The target was an HMA domain-containing protein from Bacteroidota.

Target sequence: MQTLRFTTSINCGNCVRAVTPALNELAGAGNWQVDTAVPEKVLTVQSDKLTPEQVVAAVQEEGFEITEA

Starting nanobody (VHH), numbered sequentially along the chain: QVQLQESGGGLVQPGGSLRLSCAASGSTSRILLMGWYRQVPGKERELVATIFRKGATVFADSARGRFTISRGNAKNTVYLQMNNLKPEDTAVYYCWSFEGGDPGIETWGQGTQVTVSS

Folding the sequences together gives this model.
Amino acid sequence: MQTLRFTTSINCGNCVRAVTPALNELAGAGNWQVDTAVPEKVLTVQSDKLTPEQVVAAVQEEGFEITEA
Amino acid sequence: QVQLQESGGGLVQPGGSLRLSCAASGSTSRILLMGWYRQVPGKERELVATIFRKGATVFADSARGRFTISRGNAKNTVYLQMNNLKPEDTAVYYCWSFEGGDPGIETWGQGTQVTVSS
Repeated sequence: MQTLRFTTSINCGNCVRAVTPALNELAGAGNWQVDTAVPEKVLTVQSDKLTPEQVVAAVQEEGFEITEA
Repeated sequence: QVQLQESGGGLVQPGGSLRLSCAASGSTSRILLMGWYRQVPGKERELVATIFRKGATVFADSARGRFTISRGNAKNTVYLQMNNLKPEDTAVYYCWSFEGGDPGIETWGQGTQVTVSS
């Protein structure tokens, strides 16, 4: 199990709500977190099967900026 | 459970093209991503290209611009078109599928050899 880290534009509760269905489907509920209290808006994803690029693509489809940290 | 059947591998000269196909069967309704990884002997499998159910694609840097990935609308089939092939593309290519959720479930094909040599 690896923790993947990303800087994002997921900056508020409504943004988290918007991305939640995609991340729950991709990674599973409880296997991702967004810290909107920091400037970077860090997304972490726990997975042993997904690549960072696949996470980036899924989040970009939802309209948010994201880069691997 | 999901089963994957690959086809299209073979021997090709540098600069040539191949098209790989992968058909998924079984319980396919939960497949979120499908695509291709490759493995050179002595190395770990590495991503080549994947495509999401909604159509977003991911390519390794080595494949970008030379390979395209697509899927059939009514079929659980994924195609990898490989153009301008180079000797470093020589590997066993594995179809891969991913059912999202907790836990996520991955399935691998049997592998098909691609050899690029003059």

All structures and outcomes described here were predicted by computation, and none was measured in an experiment.

The first candidate carried Thr50→Val in the binder's CDR2, where the threonine had formed a hydrogen bond with target Gln54. Compared with the starting design, which served as the baseline, the mutation was predicted to destabilize the complex severely. No reliable binding pose emerged. Valine is nearly the same shape as threonine but has a methyl in place of the hydroxyl, so losing the hydrogen bond was the likely cause.

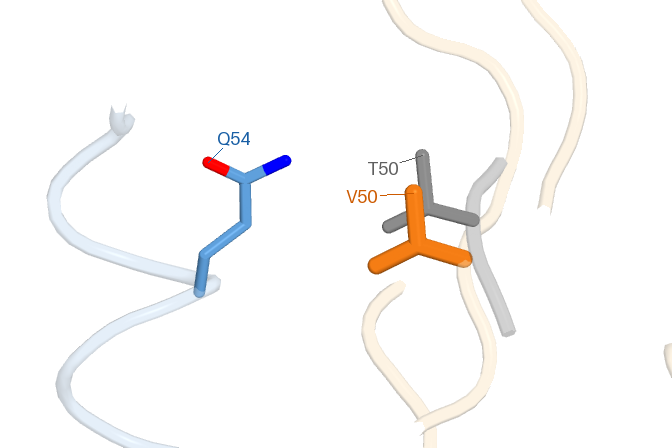
Thr50→Val beside target Gln54, with the old side chain in gray, the new one in orange and the target in blue. Throughout, dashed lines are the polar contacts of just the one model drawn; the text counts only contacts that most of the models share.

Glu106→Lys reversed the charge of a CDR3 residue that had rested against target Lys49. Binding was predicted to weaken greatly, and the nanobody could not be placed on the target with confidence. Although the original contact was not a salt bridge, an acidic side chain probably suited the neighborhood of Lys49, which another lysine would tend to repel.

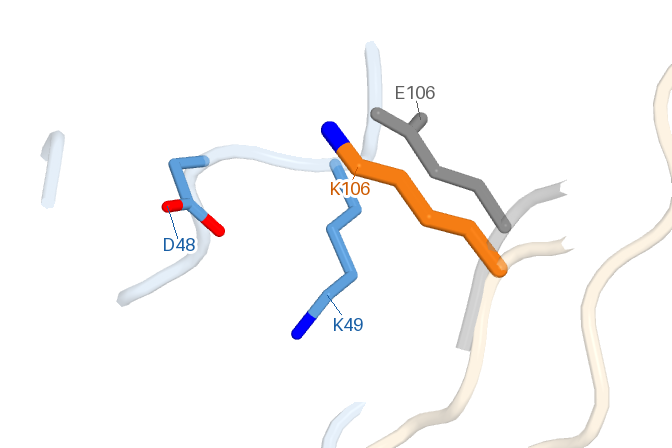
Glu106→Lys with target Asp48 and Lys49.

In CDR1, Leu33→His replaced a side chain that had packed against target Gln54. This mutation was predicted to be strongly deleterious. The pose was too uncertain to assign new contacts, but a rigid, polar ring may have been a poor substitute for an aliphatic group in this space.

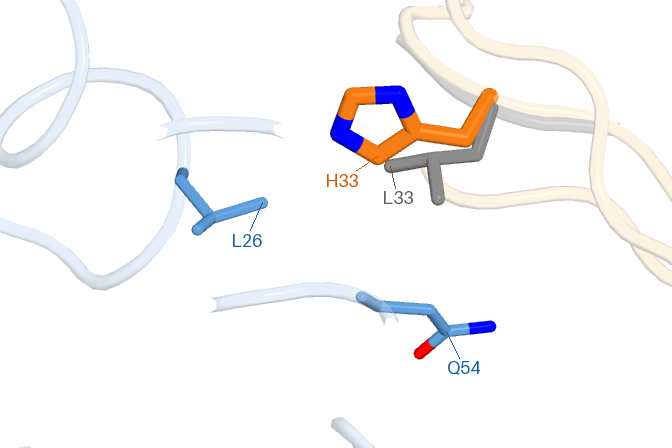
Leu33→His, superimposed on the baseline pose, with target Leu26 and Gln54.

The next candidate combined Ala56→Ile and Val58→Pro in CDR2. Ala56 had touched target Glu61 and hydrogen-bonded to it through the binder's backbone, while Val58 had lain against target Glu53 and Gln54. Together the mutations were predicted to destabilize the complex greatly, and no dependable pose was found. Isoleucine could have crowded the target helix, or proline could have distorted the binder's backbone; their effects could not be separated.

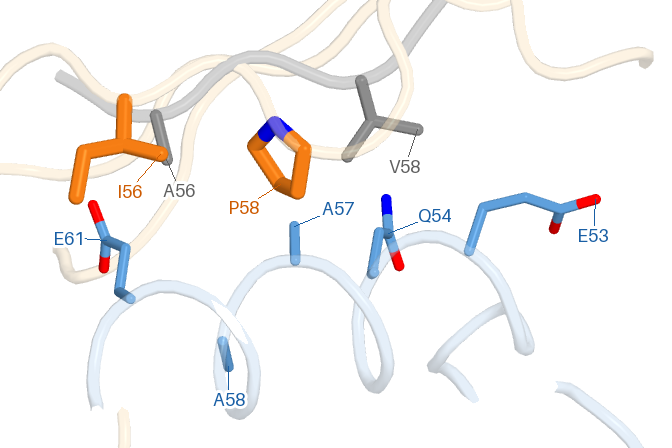
Ala56→Ile and Val58→Pro, overlaid on the baseline pose, with target Glu53, Gln54, Ala57, Ala58 and Glu61.

Leu33→Phe was paired with Gly101→Ser in CDR3. The leucine had contacted target Gln54, and the glycine had made a backbone-to-backbone hydrogen bond with target Glu25. The pair was predicted to weaken binding. Phe33 leaned on target Leu26 instead, and Ser101 kept the backbone bond. Elsewhere, the salt bridge to target Glu25 passed from binder Arg53 to Arg30, while binder Lys54 reached target Glu61 and binder Asp102 bonded to the backbone of target Ala29. However, binder Leu32 lost target Leu26, and binder Val58 lost target Gln54. The new contacts apparently did not compensate for the disturbed packing, though neither mutation could be singled out.

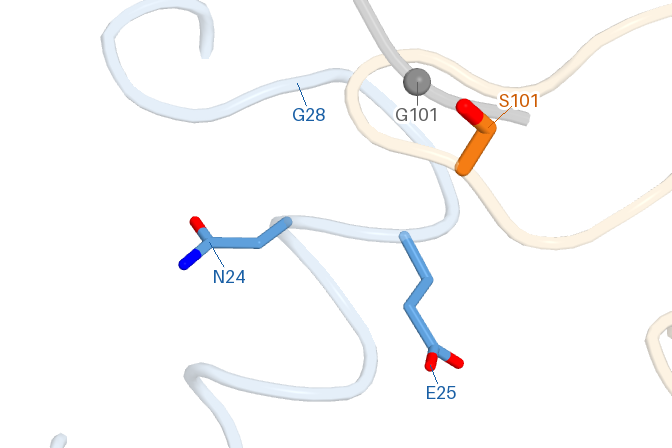
Gly101→Ser near target Asn24, Glu25 and Gly28.

Another candidate changed the same positions, the partners of target Gln54 and Glu25, with Leu33→Tyr and Gly101→Ala. The prediction was a large destabilization of the complex, without a trustworthy pose. Tyrosine may have been too bulky for position 33, although the methyl added at position 101 could also have contributed.

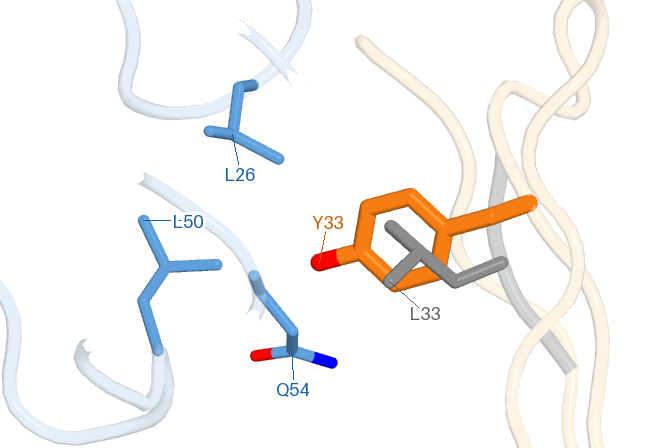
Leu33→Tyr among target Leu26, Leu50 and Gln54.

Trp96→Leu altered a CDR3 residue that had only grazed target Lys49 and Gln54. It was predicted to weaken binding sharply, and the binding orientation became uncertain. Such light contacts did not explain so large an effect. One possibility was that the tryptophan supported neighboring binder residues, since a side chain can shape an interface while making little direct contact.

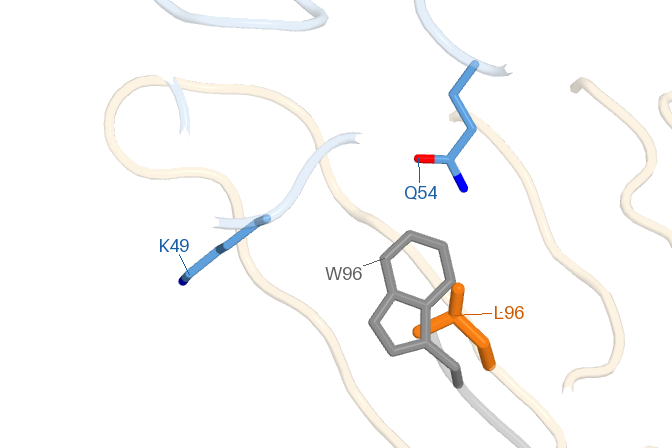
Trp96→Leu with target Lys49 and Gln54.

Leu33→Ile exchanged the CDR1 leucine lying against target Gln54 for its isomer. The mutation was predicted to stabilize the complex, and this candidate became the baseline. Ile33 made only glancing contact with target Leu26, Leu50 and Gln54, so direct packing did not account for the gain. Branching closer to the backbone may have helped the surrounding residues settle, while preserving an aliphatic character that histidine, phenylalanine and tyrosine lacked.

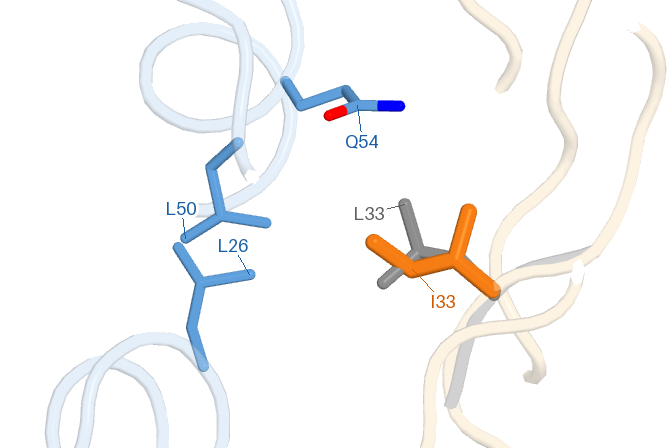
Leu33→Ile among target Leu26, Leu50 and Gln54.

With Ile33 in place, Ala56→Gly removed the methyl from the CDR2 residue that had both packed against target Glu61 and bonded to it through the backbone. This was predicted to be deleterious. Gly56 kept no consistent contact with the target, and binder Phe52 lost a contact it had made with target Leu26 in the baseline. The missing methyl and glycine's greater flexibility probably loosened this part of the loop.

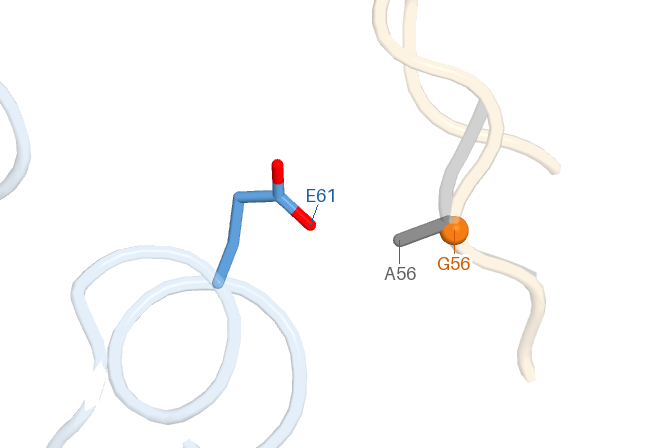
Ala56→Gly beside target Glu61.

Glu106→Tyr put a neutral aromatic residue where the binder's glutamate had met target Lys49. The mutation was predicted to destabilize the complex severely, leaving no well-defined pose. Aromatic rings can pack well along lysine side chains, but here that option seemed a poor exchange for the negative charge.

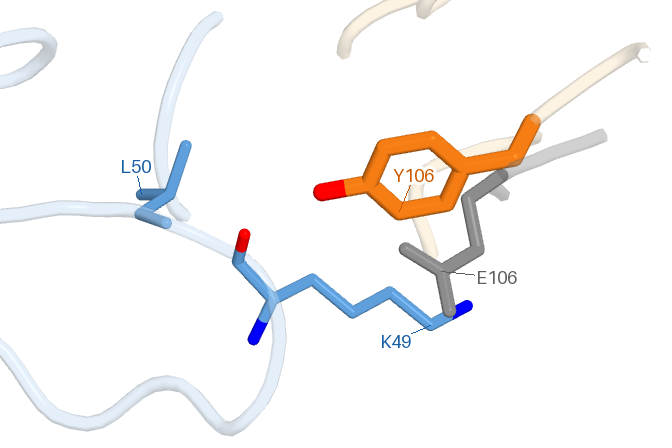
Glu106→Tyr with target Lys49 and Leu50.

Glu106→Trp replaced the same neighbor of target Lys49 with a larger ring system. Predicted binding was much weaker than for the baseline, and no credible arrangement of the two proteins emerged. As with tyrosine, the likely costs were the missing carboxylate and the extra bulk.

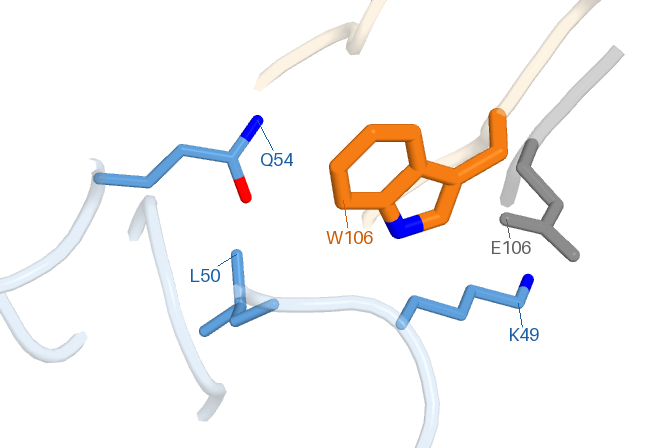
Glu106→Trp with target Lys49, Leu50 and Gln54.

Nearby in CDR3, Gly104→Val added a branched side chain to a residue that had just brushed target Lys49. This was predicted to strengthen binding, and Val104 joined Ile33 in the baseline. The valine packed against target Ala27 and Lys49, while target Leu26 gained contact with binder Phe98 and lost it with binder Phe52. Valine probably filled unused space at the interface, and it may also have stiffened the loop.

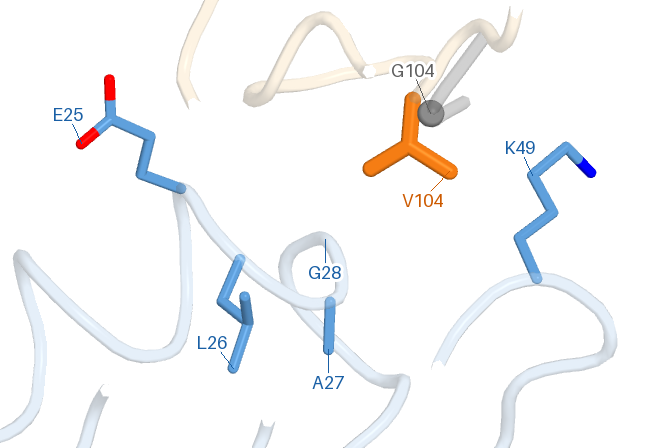
Gly104→Val with target Glu25, Leu26, Ala27, Gly28 and Lys49.

Phe52→Asp in CDR2 came together with Val104→Ala. The phenylalanine had covered target Gln54, Ala57 and Ala58, and the valine had touched target Ala27 and Lys49. The combination was predicted to be highly deleterious, with a pose too doubtful to interpret. A carboxylate would be poorly suited to the nonpolar patch formed by target Ala57 and Ala58, and shortening Val104 may have added to the cost.

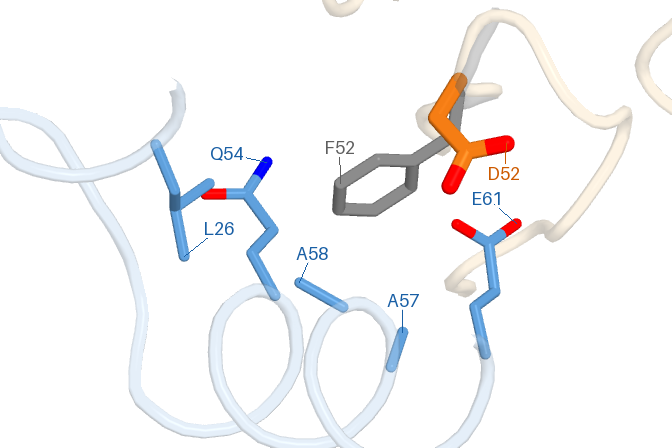
Phe52→Asp, superimposed on the baseline pose, with target Leu26, Gln54, Ala57, Ala58 and Glu61.

Phe52→Ala removed that same ring from target Gln54, Ala57 and Ala58, this time alongside Gly100→Asp, at a CDR3 position in faint contact with target Glu25. A large weakening of binding was predicted, and the nanobody had no convincing placement. Lost nonpolar packing and repulsion between the new aspartate and target Glu25 were both plausible causes. Both Phe52 candidates pointed to a role for the ring, but neither tested it alone.

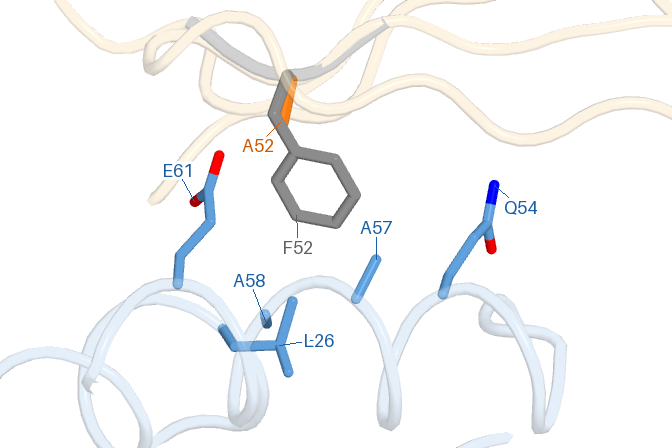
Phe52→Ala, overlaid on the baseline pose, with target Leu26, Gln54, Ala57, Ala58 and Glu61.

Glu106→His substituted a small polar ring for the binder's glutamate next to target Lys49. It was predicted to destabilize the complex greatly. His106 still packed against Lys49, so merely touching the lysine appeared insufficient. Lysine, tyrosine, tryptophan and histidine had all removed the negative charge, which made electrostatics the simplest shared explanation.

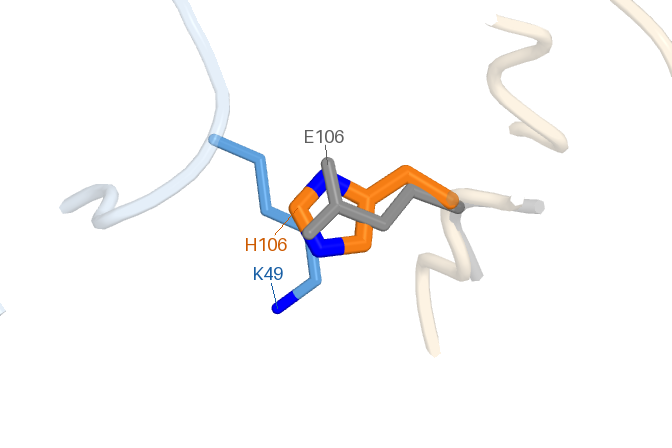
Glu106→His beside target Lys49.

Lys54→Arg in CDR2 was combined with Phe98→Tyr in CDR3. In the baseline, the lysine had formed a salt bridge with target Glu62, and the phenylalanine had nestled against target Leu26, Lys49 and Leu50. The pair was predicted to be beneficial, and both mutations entered the baseline. Binder Arg54 retained the salt bridge and added a hydrogen bond to the backbone of target Glu61. Tyr98 stayed against Lys49 and Leu50, and its packing with Leu26 gave way to a hydrogen bond to that residue's backbone. Each conservative change thus offered a new polar interaction, and either or both could have produced the gain.

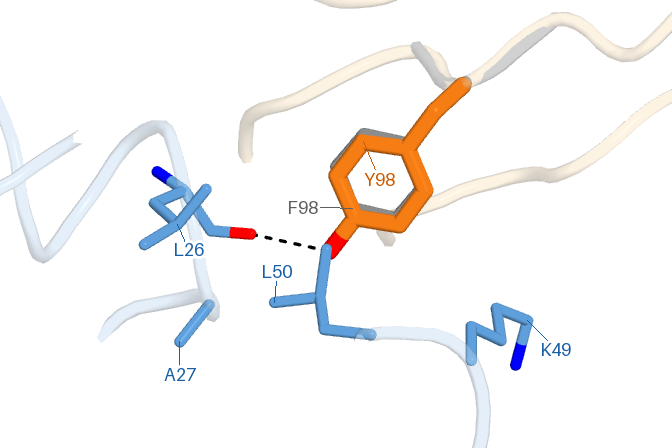
Phe98→Tyr with target Leu26, Ala27, Lys49 and Leu50.

Gly101→Ala was then made alone, at the CDR3 residue whose backbone had bonded to the backbone of target Glu25. The mutation was predicted to weaken binding. Ala101 preserved the bond and also packed against Glu25, and binder Tyr98 gained packing with target Leu26. However, binder Val104 parted from target Ala27, and the binder's framework residue Leu47 parted from target Gln54. Accommodating even a methyl may have shifted the nanobody enough to spoil its fit elsewhere.

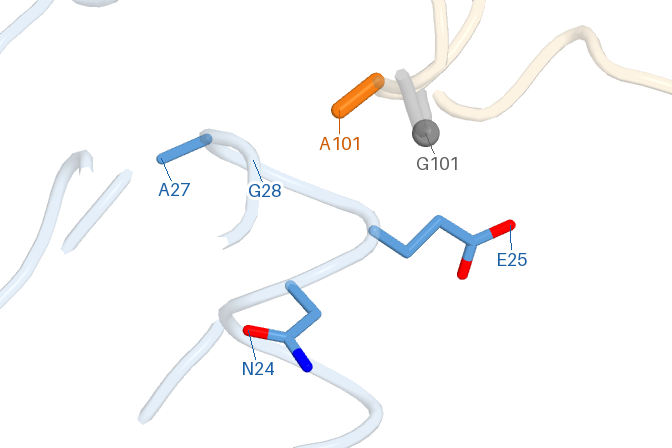
Gly101→Ala near target Asn24, Glu25, Ala27 and Gly28.

Leu32→Asn in CDR1 was paired with Val58→Ala in CDR2. Leu32 had rested on target Glu25 and Leu26, and Val58 on target Glu53 and Gln54. These mutations were predicted to be strongly deleterious. Asn32 scarcely reached the leucine's former partners, whereas Ala58 kept those of the valine. In the binder's framework, Tyr37 gained contact with target Thr51 and a hydrogen bond to target Gln54, and Leu47 moved from target Gln54 to Glu53. Binder Val104 also lost target Ala27. Reduced nonpolar packing at position 32 was a plausible cause, but a contribution from position 58 could not be excluded.

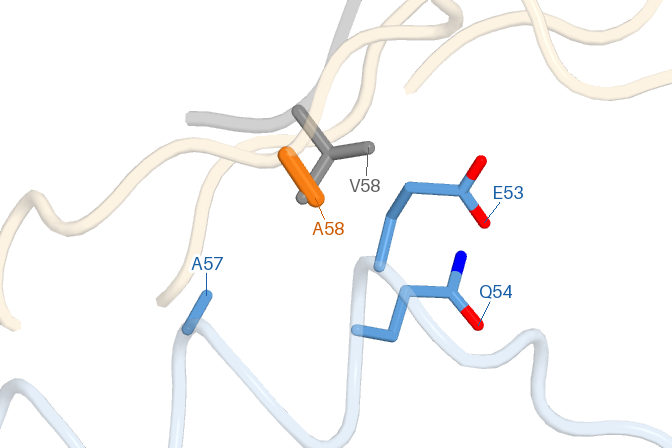
Val58→Ala with target Glu53, Gln54 and Ala57.

The best design overall carried Leu33→Ile, Lys54→Arg, Phe98→Tyr and Gly104→Val, and it was predicted to form a much more stable complex than the starting nanobody, with a confidently modelled interface.

Final sequence: QVQLQESGGGLVQPGGSLRLSCAASGSTSRILIMGWYRQVPGKERELVATIFRRGATVFADSARGRFTISRGNAKNTVYLQMNNLKPEDTAVYYCWSYEGGDPVIETWGQGTQVTVSS

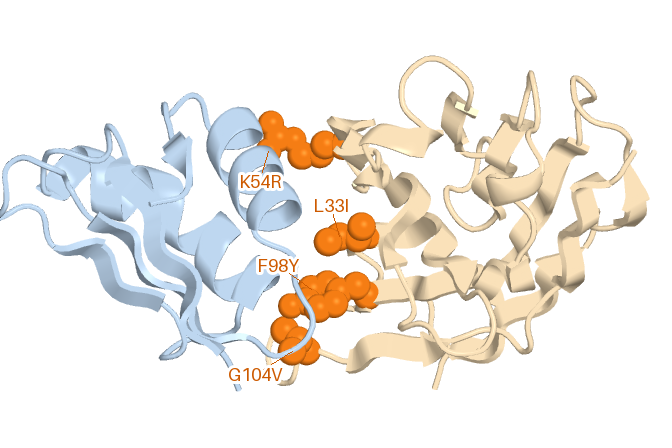
The whole final complex, with the target in pale blue, the binder in pale orange and the side chains that differ from the start as orange spheres.

Along the target's helical surface from Glu53 to Glu62, the predictions favored nonpolar packing supported by well-placed hydrogen bonds. Target Gln54 was central, bonding to binder Thr50 and surrounded by binder Leu47, Phe52, Val58 and Trp96. The preferred binder had a hydroxyl at position 50, tryptophan at 96 and alanine at 56, against target Glu61. Evidence from paired mutations also supported an aromatic ring at 52, over target Ala57 and Ala58, and arginine at 54, reaching target Glu61 and Glu62.

Around target Glu25 to Ala27 and the loop bearing Lys49 and Leu50, the predictions favored a binder with isoleucine at 33, glycine at 101, a compact hydrophobic valine at 104 and an acidic glutamate at 106. Leucine at 32 and a hydrogen-bonding tyrosine at 98 also appeared useful, although neither was tested alone, and binder Arg53 supplied a salt bridge to target Glu25. The predictions argued against putting rings at position 33, removing the hydroxyl at 50 or the charge at 106, and shrinking the large nonpolar side chains. Overall, they favored modest changes that preserved the existing chemistry while refining shape, filling space or reaching the target's backbone.